# Binding an Aromatic Helical Surface on a Methyltransferase

Two phenylalanines stand side by side on a helix of this target, and a third lies one helical turn further along. Such rings offer a binder a broad greasy surface, with few polar groups to satisfy. The target is a methyltransferase from the fungus Coniochaeta, an enzyme that transfers methyl groups; the sequence shown may be one domain of it.

Target sequence: MTVTDTAPGAAVYSPFFLRWVYDAWVLNISNSYAWCCSAAKQRAFYSRNLASARGKDPFRLCDIGVATGYYLEHAPIPEGSEVTVVDLNTNSLDAASERLLAAHPGVTANKVHGDFLEPDAKSELAITQARLGGDKFDAISCMFLLHCVPGPPARKAQGLQRLAPLLKDDGVLFGTTILGKGVQHNFFGNFLMTAYNKAGSFQNWDDDAESIVQPLRESFADVKFEVVGTVLLFEARKPKTR

Starting binder, a 69-residue minibinder: FSKEFEKQFKEYFDRILGAKSAEEAIEVLEEAIAYINEYAEENPDEDKDLLEAVIEFLRLFSDSLIRHQ

This is the structural model for those sequences.
């Protein structure tokens, strides 16, 4: 193995892996049989974390790493809500925004080109309150995001911690990710993990639940998590003011 | 699943990832599907739902490669 092989085979797999990931049928099979955490379970998890929407006028939701907008489409988003979608991929922003508005014609959709891992608040790609419209959010979601971003789990956790100031006092940060450490993948999961990590679509071999969750306890007073199959589901409430 | 199955599946997987064209990948996918079907018939006590899901996944993968051409 050479040290210079940073994206081996990416040209052969990236176009059809991208199409494949957007195929809802393929995604449902992967969730149920590779990761052993069904899309239905994750939709229920998403819906549960929007419970604070009652009484909000408007409800403000930020979805980071929106991909295809699948969870937004199926979520119980109240009429009149303001929904901000954030992704590095502008095609994903366009597609997810269209899908959101088709399912929820009464919401306002805002698209933001942003990098979850950008630490410099002055960068054009930083995810800051000013770039997200100036107001804080009732909910921020990071569904199936962390396994797709580069770096060790500590860097990913720091990205999550930077979101704490963007939340209202009663807001929630929640999300899911596929783990590579501290879980046992079946043969199908191992196949997809290897394929997606080789293609550069995943970088999660070192991701374990504690490495992601423990740093969140520094930024939130109420952090809960669960591992279902190979998937971490986390929720963080009561952001600390620092 | 048996060690033999997991080794053979890994060998198919390596050939798929090492494919230099969509045609080569499709051919290996079809070989893998045939192998898994045969394994399922020879091992009725194995988790058939998982094996069938993998076959369906590989078939969708193959169909996607065909459409992408």
């Amino acid at each position: 193995m050479t040290v210079t092989d940073t994206a081996p085979g990416a040209a052969v797999y990236s176009p059809f892996f991208l199409r494949w990931v957007y195929d809802a049928w393929v995604l449902n099979i992967s969730n149920s049989y590779a990761w052993c955490c069904s899309a239905a379970k994750q939709r229920a998890f998403y819906s549960r974390n929007l419970a604070s929407a009652r009484g909000k006028d408007p409800f403000r939701l930020c979805d980071i790493g929106v991909a295809t907008g699948y969870y937004l489409e199926h979520a119980p988003i109240p009429e009149g809500s303001e929904v901000t979608v954030v992704d590095l991929n502008t095609n994903s922003l366009d597609a997810a925004s269209e899908r959101l508005l088709a399912a929820h014609p009464g919401v306002t959709a805002n698209k933001v080109h942003g990098d979850f891992l950008e630490p410099d608040a002055k960068s054009e790609l930083a995810i800051t309150q000013a770039r997200l419209g100036g107001d804080k959010f009732d909910a921020i979601s990071c569904m199936f995001l962390l396994h797709c971003v580069p770096g060790p789990p500590a860097r990913k956790a720091q990205g999550l911690q930077r979101l704490a100031p963007l939340l209202k006092d009663d807001g929630v940060l929640f999300g899911t990710t596929i783990l590579g450490k501290g879980v046992q993948h079946n043969f199908f999961g191992n196949f997809l993990m290897t394929a997606y990590n080789k293609a550069g679509s995943f970088q999660n071999w070192d991701d374990d639940a504690e490495s992601i969750v423990q740093p969140l306890r520094e930024s939130f007073a109420d952090v809960k998590f669960e591992v279902v199959g190979t998937v971490l589901l986390f929720e963080a409430r009561k952001p600390k003011t620092r | 699943f048996s060690k033999e199955f997991e080794k053979q599946f890994k060998e198919y997987f390596d050939r798929i990832l090492g494919a230099k064209s969509a045609e080569e990948a499709i051919e290996v996918l079809e070989e893998a599907i045939a192998y898994i079907n045969e394994y399922a018939e020879e091992n009725p006590d194995e988790d058939k739902d998982l094996l069938e899901a993998v076959i369906e996944f590989l078939r969708l993968f193959s169909d996607s490669l065909i459409r992408h051409q």

The neighbouring pair is F187 and F188, and the third ring is F191. Around them the target presents F16, F17 and W20 on one helical stretch, and V26, I29 and Y33 nearby. The binder has three helices and meets this surface with the first and third. On helix 1, F5, F9 and F13 line up along F187 and F191. On helix 3, L50 and V54 cover F187 and F188, F57 reaches W20 and V26, and F61 meets F16 and W20.

Everything below, structures and outcomes alike, is computed by modelling the complex and judging its interface; nothing has been measured.

## F5→Y

Binder residue F5, on helix 1, rests against target F187. Changing it to tyrosine ranks worse, and the model no longer places the binder with confidence. Tyrosine keeps the ring but adds a hydroxyl, which probably sits less comfortably against a purely hydrophobic partner. The starting design remains the running best.

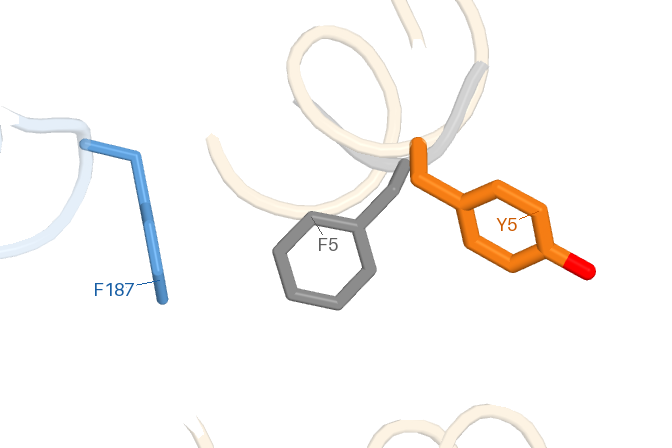
Close-up of F5→Y laid onto the earlier pose near target F187, with the old side chain gray, the new one orange and the target blue. These views use one predicted model apiece and draw its polar contacts as dashes; the description keeps to bonds found in a majority of the models.

## A53→R

A53 is a small helix 3 residue lying against target Y33. With arginine here, the predicted effect is negative: the binder's placement becomes uncertain. Arginine is far larger than alanine and carries a charge, so crowding beside Y33 is a reasonable inference. The variant is set aside.

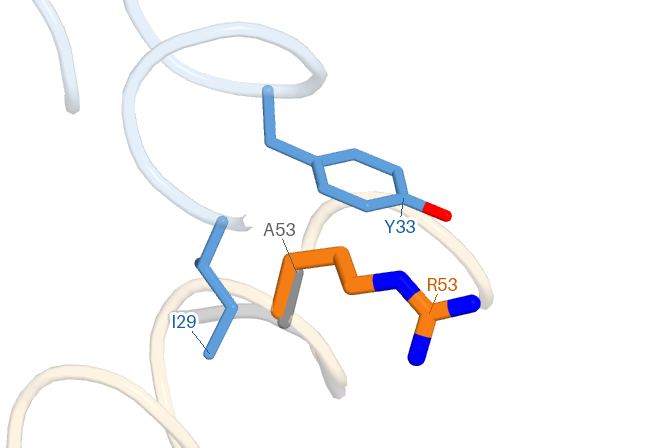
A53→R laid onto the earlier pose, with target residues I29 and Y33.

## E6→D

E6 sits on helix 1 at the margin of the interface, making only slight contact with target F187. Shortening it to aspartate keeps the negative charge, yet the variant ranks worse and loses a dependable placement. So light a contact does not explain the result. The starting design still stands.

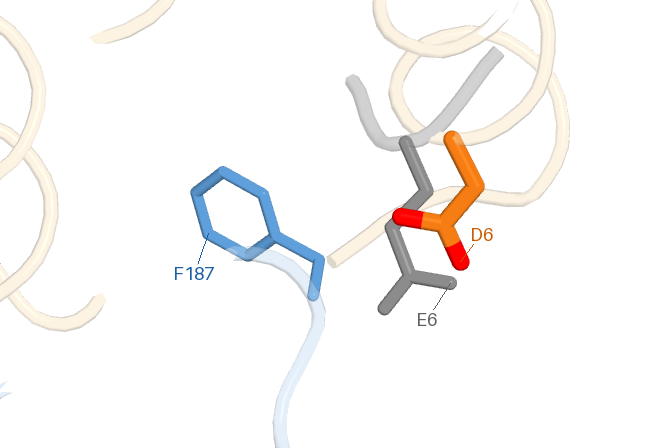
E6→D beside target F187.

## F13→Y

Further along helix 1, F13 touches target F191, T194 and A195. Tyrosine in its place ranks worse, again without a placement the model trusts. The change is only one hydroxyl on a rigid ring; perhaps the longer ring fits poorly, but the contacts cannot confirm it. The running best is unchanged.

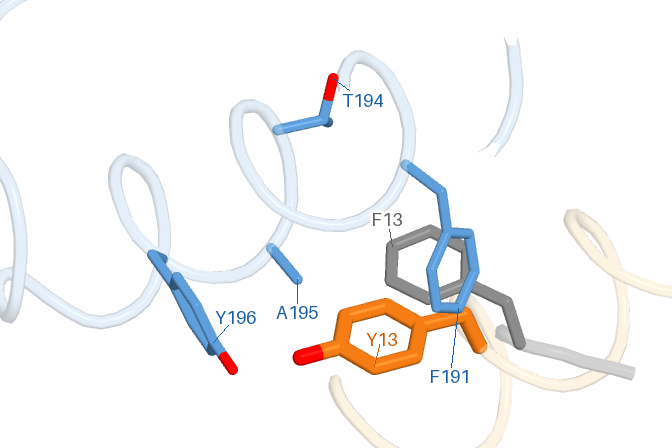
F13→Y near target residues F191, T194, A195 and Y196.

## V54→S

V54, in the middle of helix 3, covers both F187 and F188 of the target. Serine makes the variant rank worse, and the predicted complex loses its certainty. Serine is smaller and polar, so it likely offers these two rings a weaker hydrophobic partner. Valine stays.

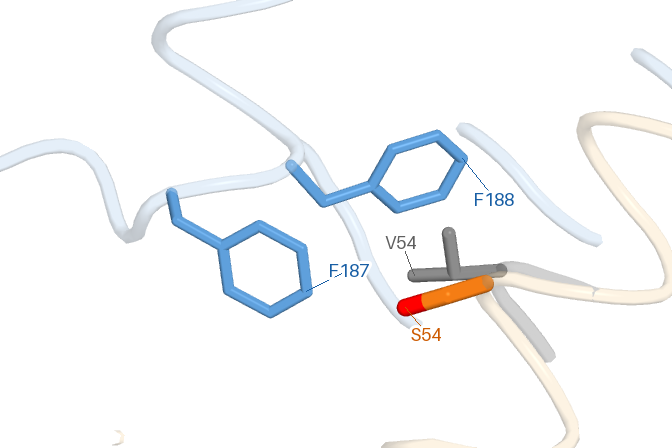
V54→S laid onto the earlier pose, with target residues F187 and F188.

## F9→K

F9 lies on helix 1 between F5 and F13, bridging target F187 and F191. Replacing it with lysine has a negative predicted effect, and no reliable placement emerges. The change removes an aromatic ring and puts a charge among phenylalanines, a likely poor exchange. F9 is kept.

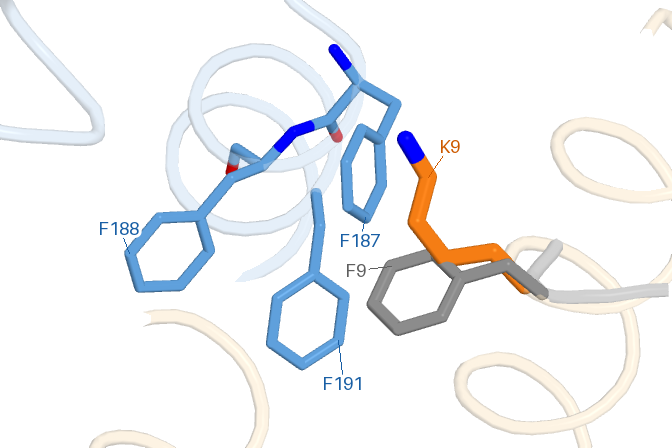
F9→K laid onto the earlier pose, among target residues F187, F188 and F191.

## L58→F

L58, on helix 3, has no steady contact with the target. As phenylalanine it ranks better and becomes the running best. F58 now lies against target F191, and the larger aromatic side chain plausibly accounts for this new contact. Elsewhere, binder F61 exchanges F16 for F17, S64 gains W20, and H68 gains F16. All later variants carry F58 until a further change is tried there.

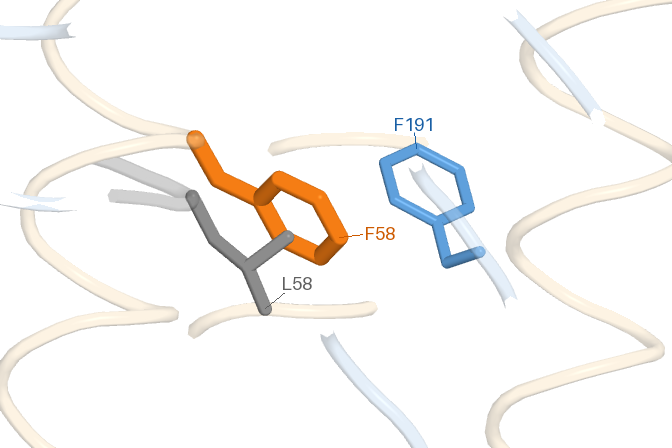
L58→F beside target F191.

## F13→K

Position 13 returns, now with lysine in place of phenylalanine. This variant ranks far better and takes over as the running best. K13 keeps its contact with target F191 but gives up T194 and A195. Its neighbours respond: I16 and L17 both reach F191, and L17 also meets T194 while leaving target Y13. A flexible lysine may leave more room for these hydrophobic neighbours than a rigid ring does, an inference that also suits the poorer result with tyrosine.

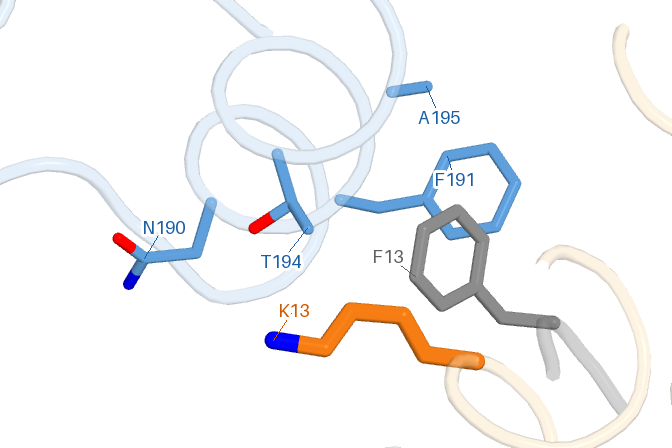
F13→K near target residues N190, F191, T194 and A195.

## S64→G

S64, late in helix 3, touches target F16. Glycine there ranks far worse. G64 only grazes F17 and W20, while binder F57 loses W20 and I29 and E56 loses I29. New contacts appear, including backbone hydrogen bonds from I16 to target Y13 and from L17 to target K198, but they do not rescue the ranking. Having no side chain, glycine probably gives up useful contact here. Serine is retained.

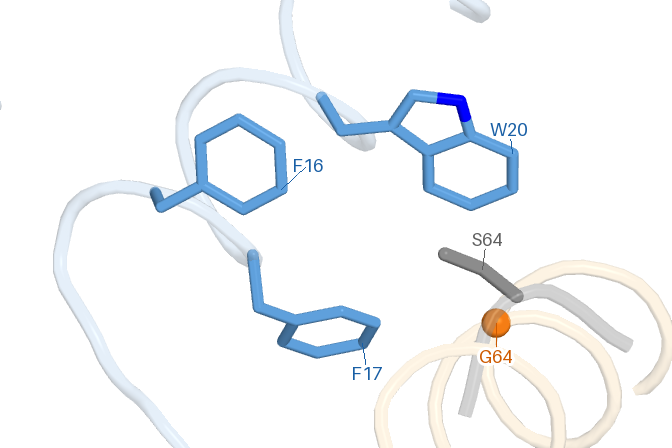
S64→G with target residues F16, F17 and W20.

## H68→F

H68 is near the end of helix 3, against target F16. Phenylalanine might seem at home beside another aromatic ring, but the predicted effect is strongly negative. The binder adopts a different pose, in which F68 has only a trace of contact with F17. The lost contact fits the poor ranking; why the pose changes is not clear. The running best keeps H68.

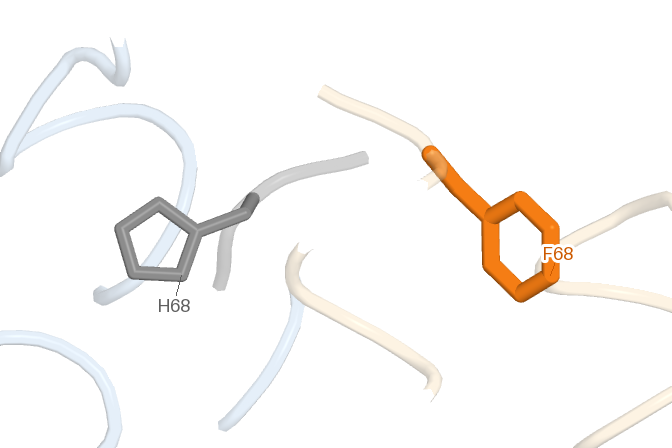
H68→F with the old binder laid onto the new pose, where no target residue is close enough to be drawn.

## V54→A / F61→Y / I66→K

Three helix 3 changes are made together, and the variant ranks worse. A54 still covers target F187 and F188. Y61 keeps V12 but loses F17 and W20, and K66, like I66 before it, has no steady contact. The pose shifts, taking S64 and H68 away from F16, while L17 gains a backbone hydrogen bond to K198 and L50 gains N186. The loss of aromatic contacts fits the result, but nothing here shows which change is responsible. None is carried forward.

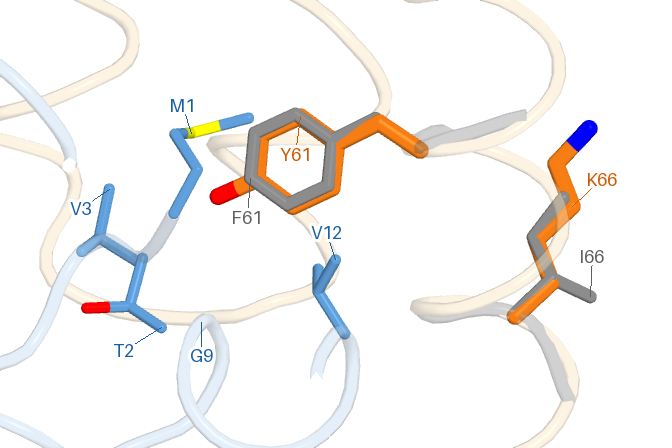
F61→Y and I66→K with the old binder laid onto the new pose, near target residues including G9 and V12.

## F1→M / E38→K / F61→Y

Another trio combines the loop residue F1, E38 on helix 2, and F61 on helix 3. It ranks better and becomes the running best, with all three changes carried forward. M1 keeps the contact with target F187, and K38, like E38, has no steady target contact. Y61 holds F17 and W20 but releases V12; F57 also loses I29. With no new contact to point to, the gain is unexplained, and it cannot yet be divided among the three.

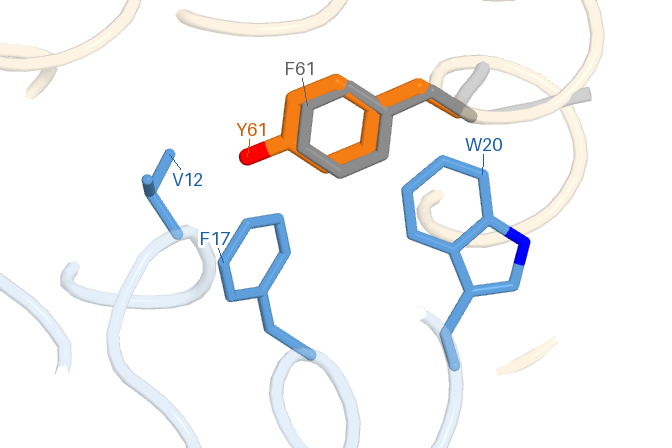
F61→Y with target residues V12, F17 and W20.

## Y61→F

Reversing one member of that trio tests it alone. The predicted effect is neutral: the variant ranks about level with the running best, which keeps Y61. F61 regains V12 while holding F17 and W20, so the hydroxyl appears to matter little in this setting. The trio's advantage therefore probably lies mainly with M1, K38 or both.

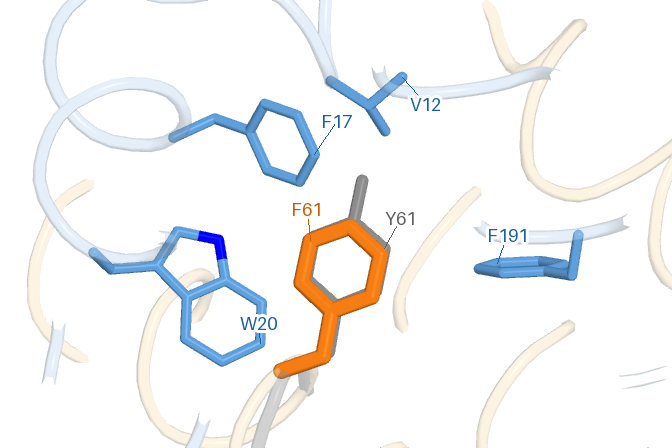
Y61→F near target residues V12, F17, W20 and F191.

## M1→F / F5→L / F58→A

This variant restores phenylalanine at position 1, trims F5 to leucine and cuts F58 back to alanine. It ranks far worse, and the model finds no placement it can trust. Together the changes remove two aromatic rings, from beside target F187 and F191, which is a plausible source of the damage. Their separate shares are unknown. The running best stands.

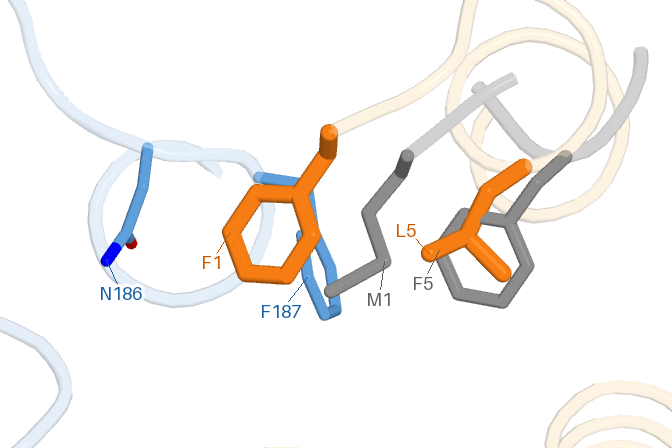
M1→F and F5→L laid onto the earlier pose, with target residues N186 and F187.

## S64→M

S64 now touches both F16 and W20 of the target. Methionine, though hydrophobic, ranks far worse and leaves the binder without a dependable placement. Its much longer side chain may be too bulky for a spot that serine fills. Serine remains.

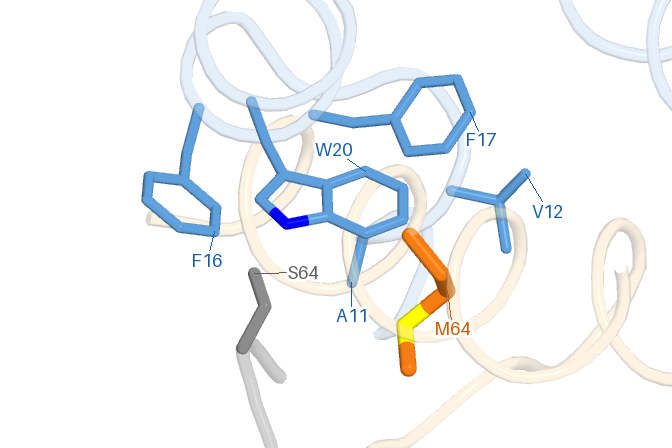
S64→M laid onto the earlier pose, with target residues including F16, F17 and W20.

## The resulting design

The overall best is the design carrying F1→M, F13→K, E38→K, L58→F and F61→Y. It ranks far better than the start, and its interface is predicted with confidence.

Final binder sequence: MSKEFEKQFKEYKDRILGAKSAEEAIEVLEEAIAYINKYAEENPDEDKDLLEAVIEFFRLYSDSLIRHQ

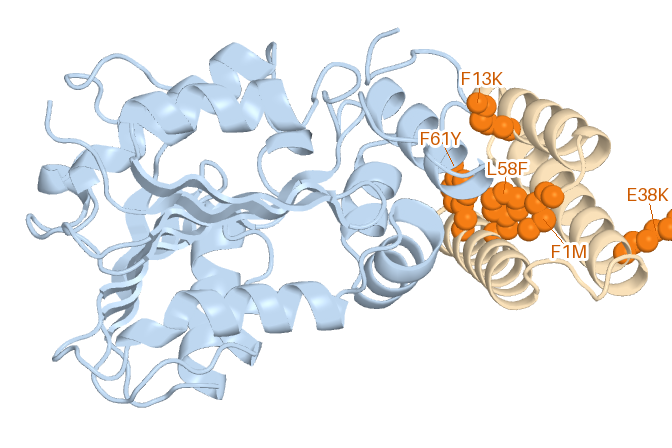
The whole final complex, target pale blue and binder pale orange, with the side chains that differ from the start as orange spheres.

## What this target wants from a binder

The predictions favor a hydrophobic, largely aromatic face on helices 1 and 3. Around target F187 and F191, phenylalanine at binder positions 5 and 9 is the safest choice: tyrosine at 5 and lysine at 9 both rank worse. Phenylalanine at 58 adds contact with F191. Lysine is favored at 13, where the final model also shows it hydrogen-bonded to target N190, while I16 and L17 supply hydrophobic contact beside it.

On helix 3, valine at 54 suits F187 and F188 better than serine; alanine was tried only in company, so its own effect is open. Position 53 favors a small residue beside Y33, with arginine predicted to harm. F57 spans W20, V26, F188 and L192 in the final model, though no substitution tests it. Position 61 needs an aromatic ring near F17 and W20, and tyrosine and phenylalanine serve about equally.

Near F16, the predictions favor keeping serine at 64, since both glycine and methionine are strongly penalized, and histidine at 68 rather than phenylalanine. More hydrophobic surface is not automatically better here. Charge is best kept away from position 9, yet it is welcome at 13, so each position must be judged by its own surroundings.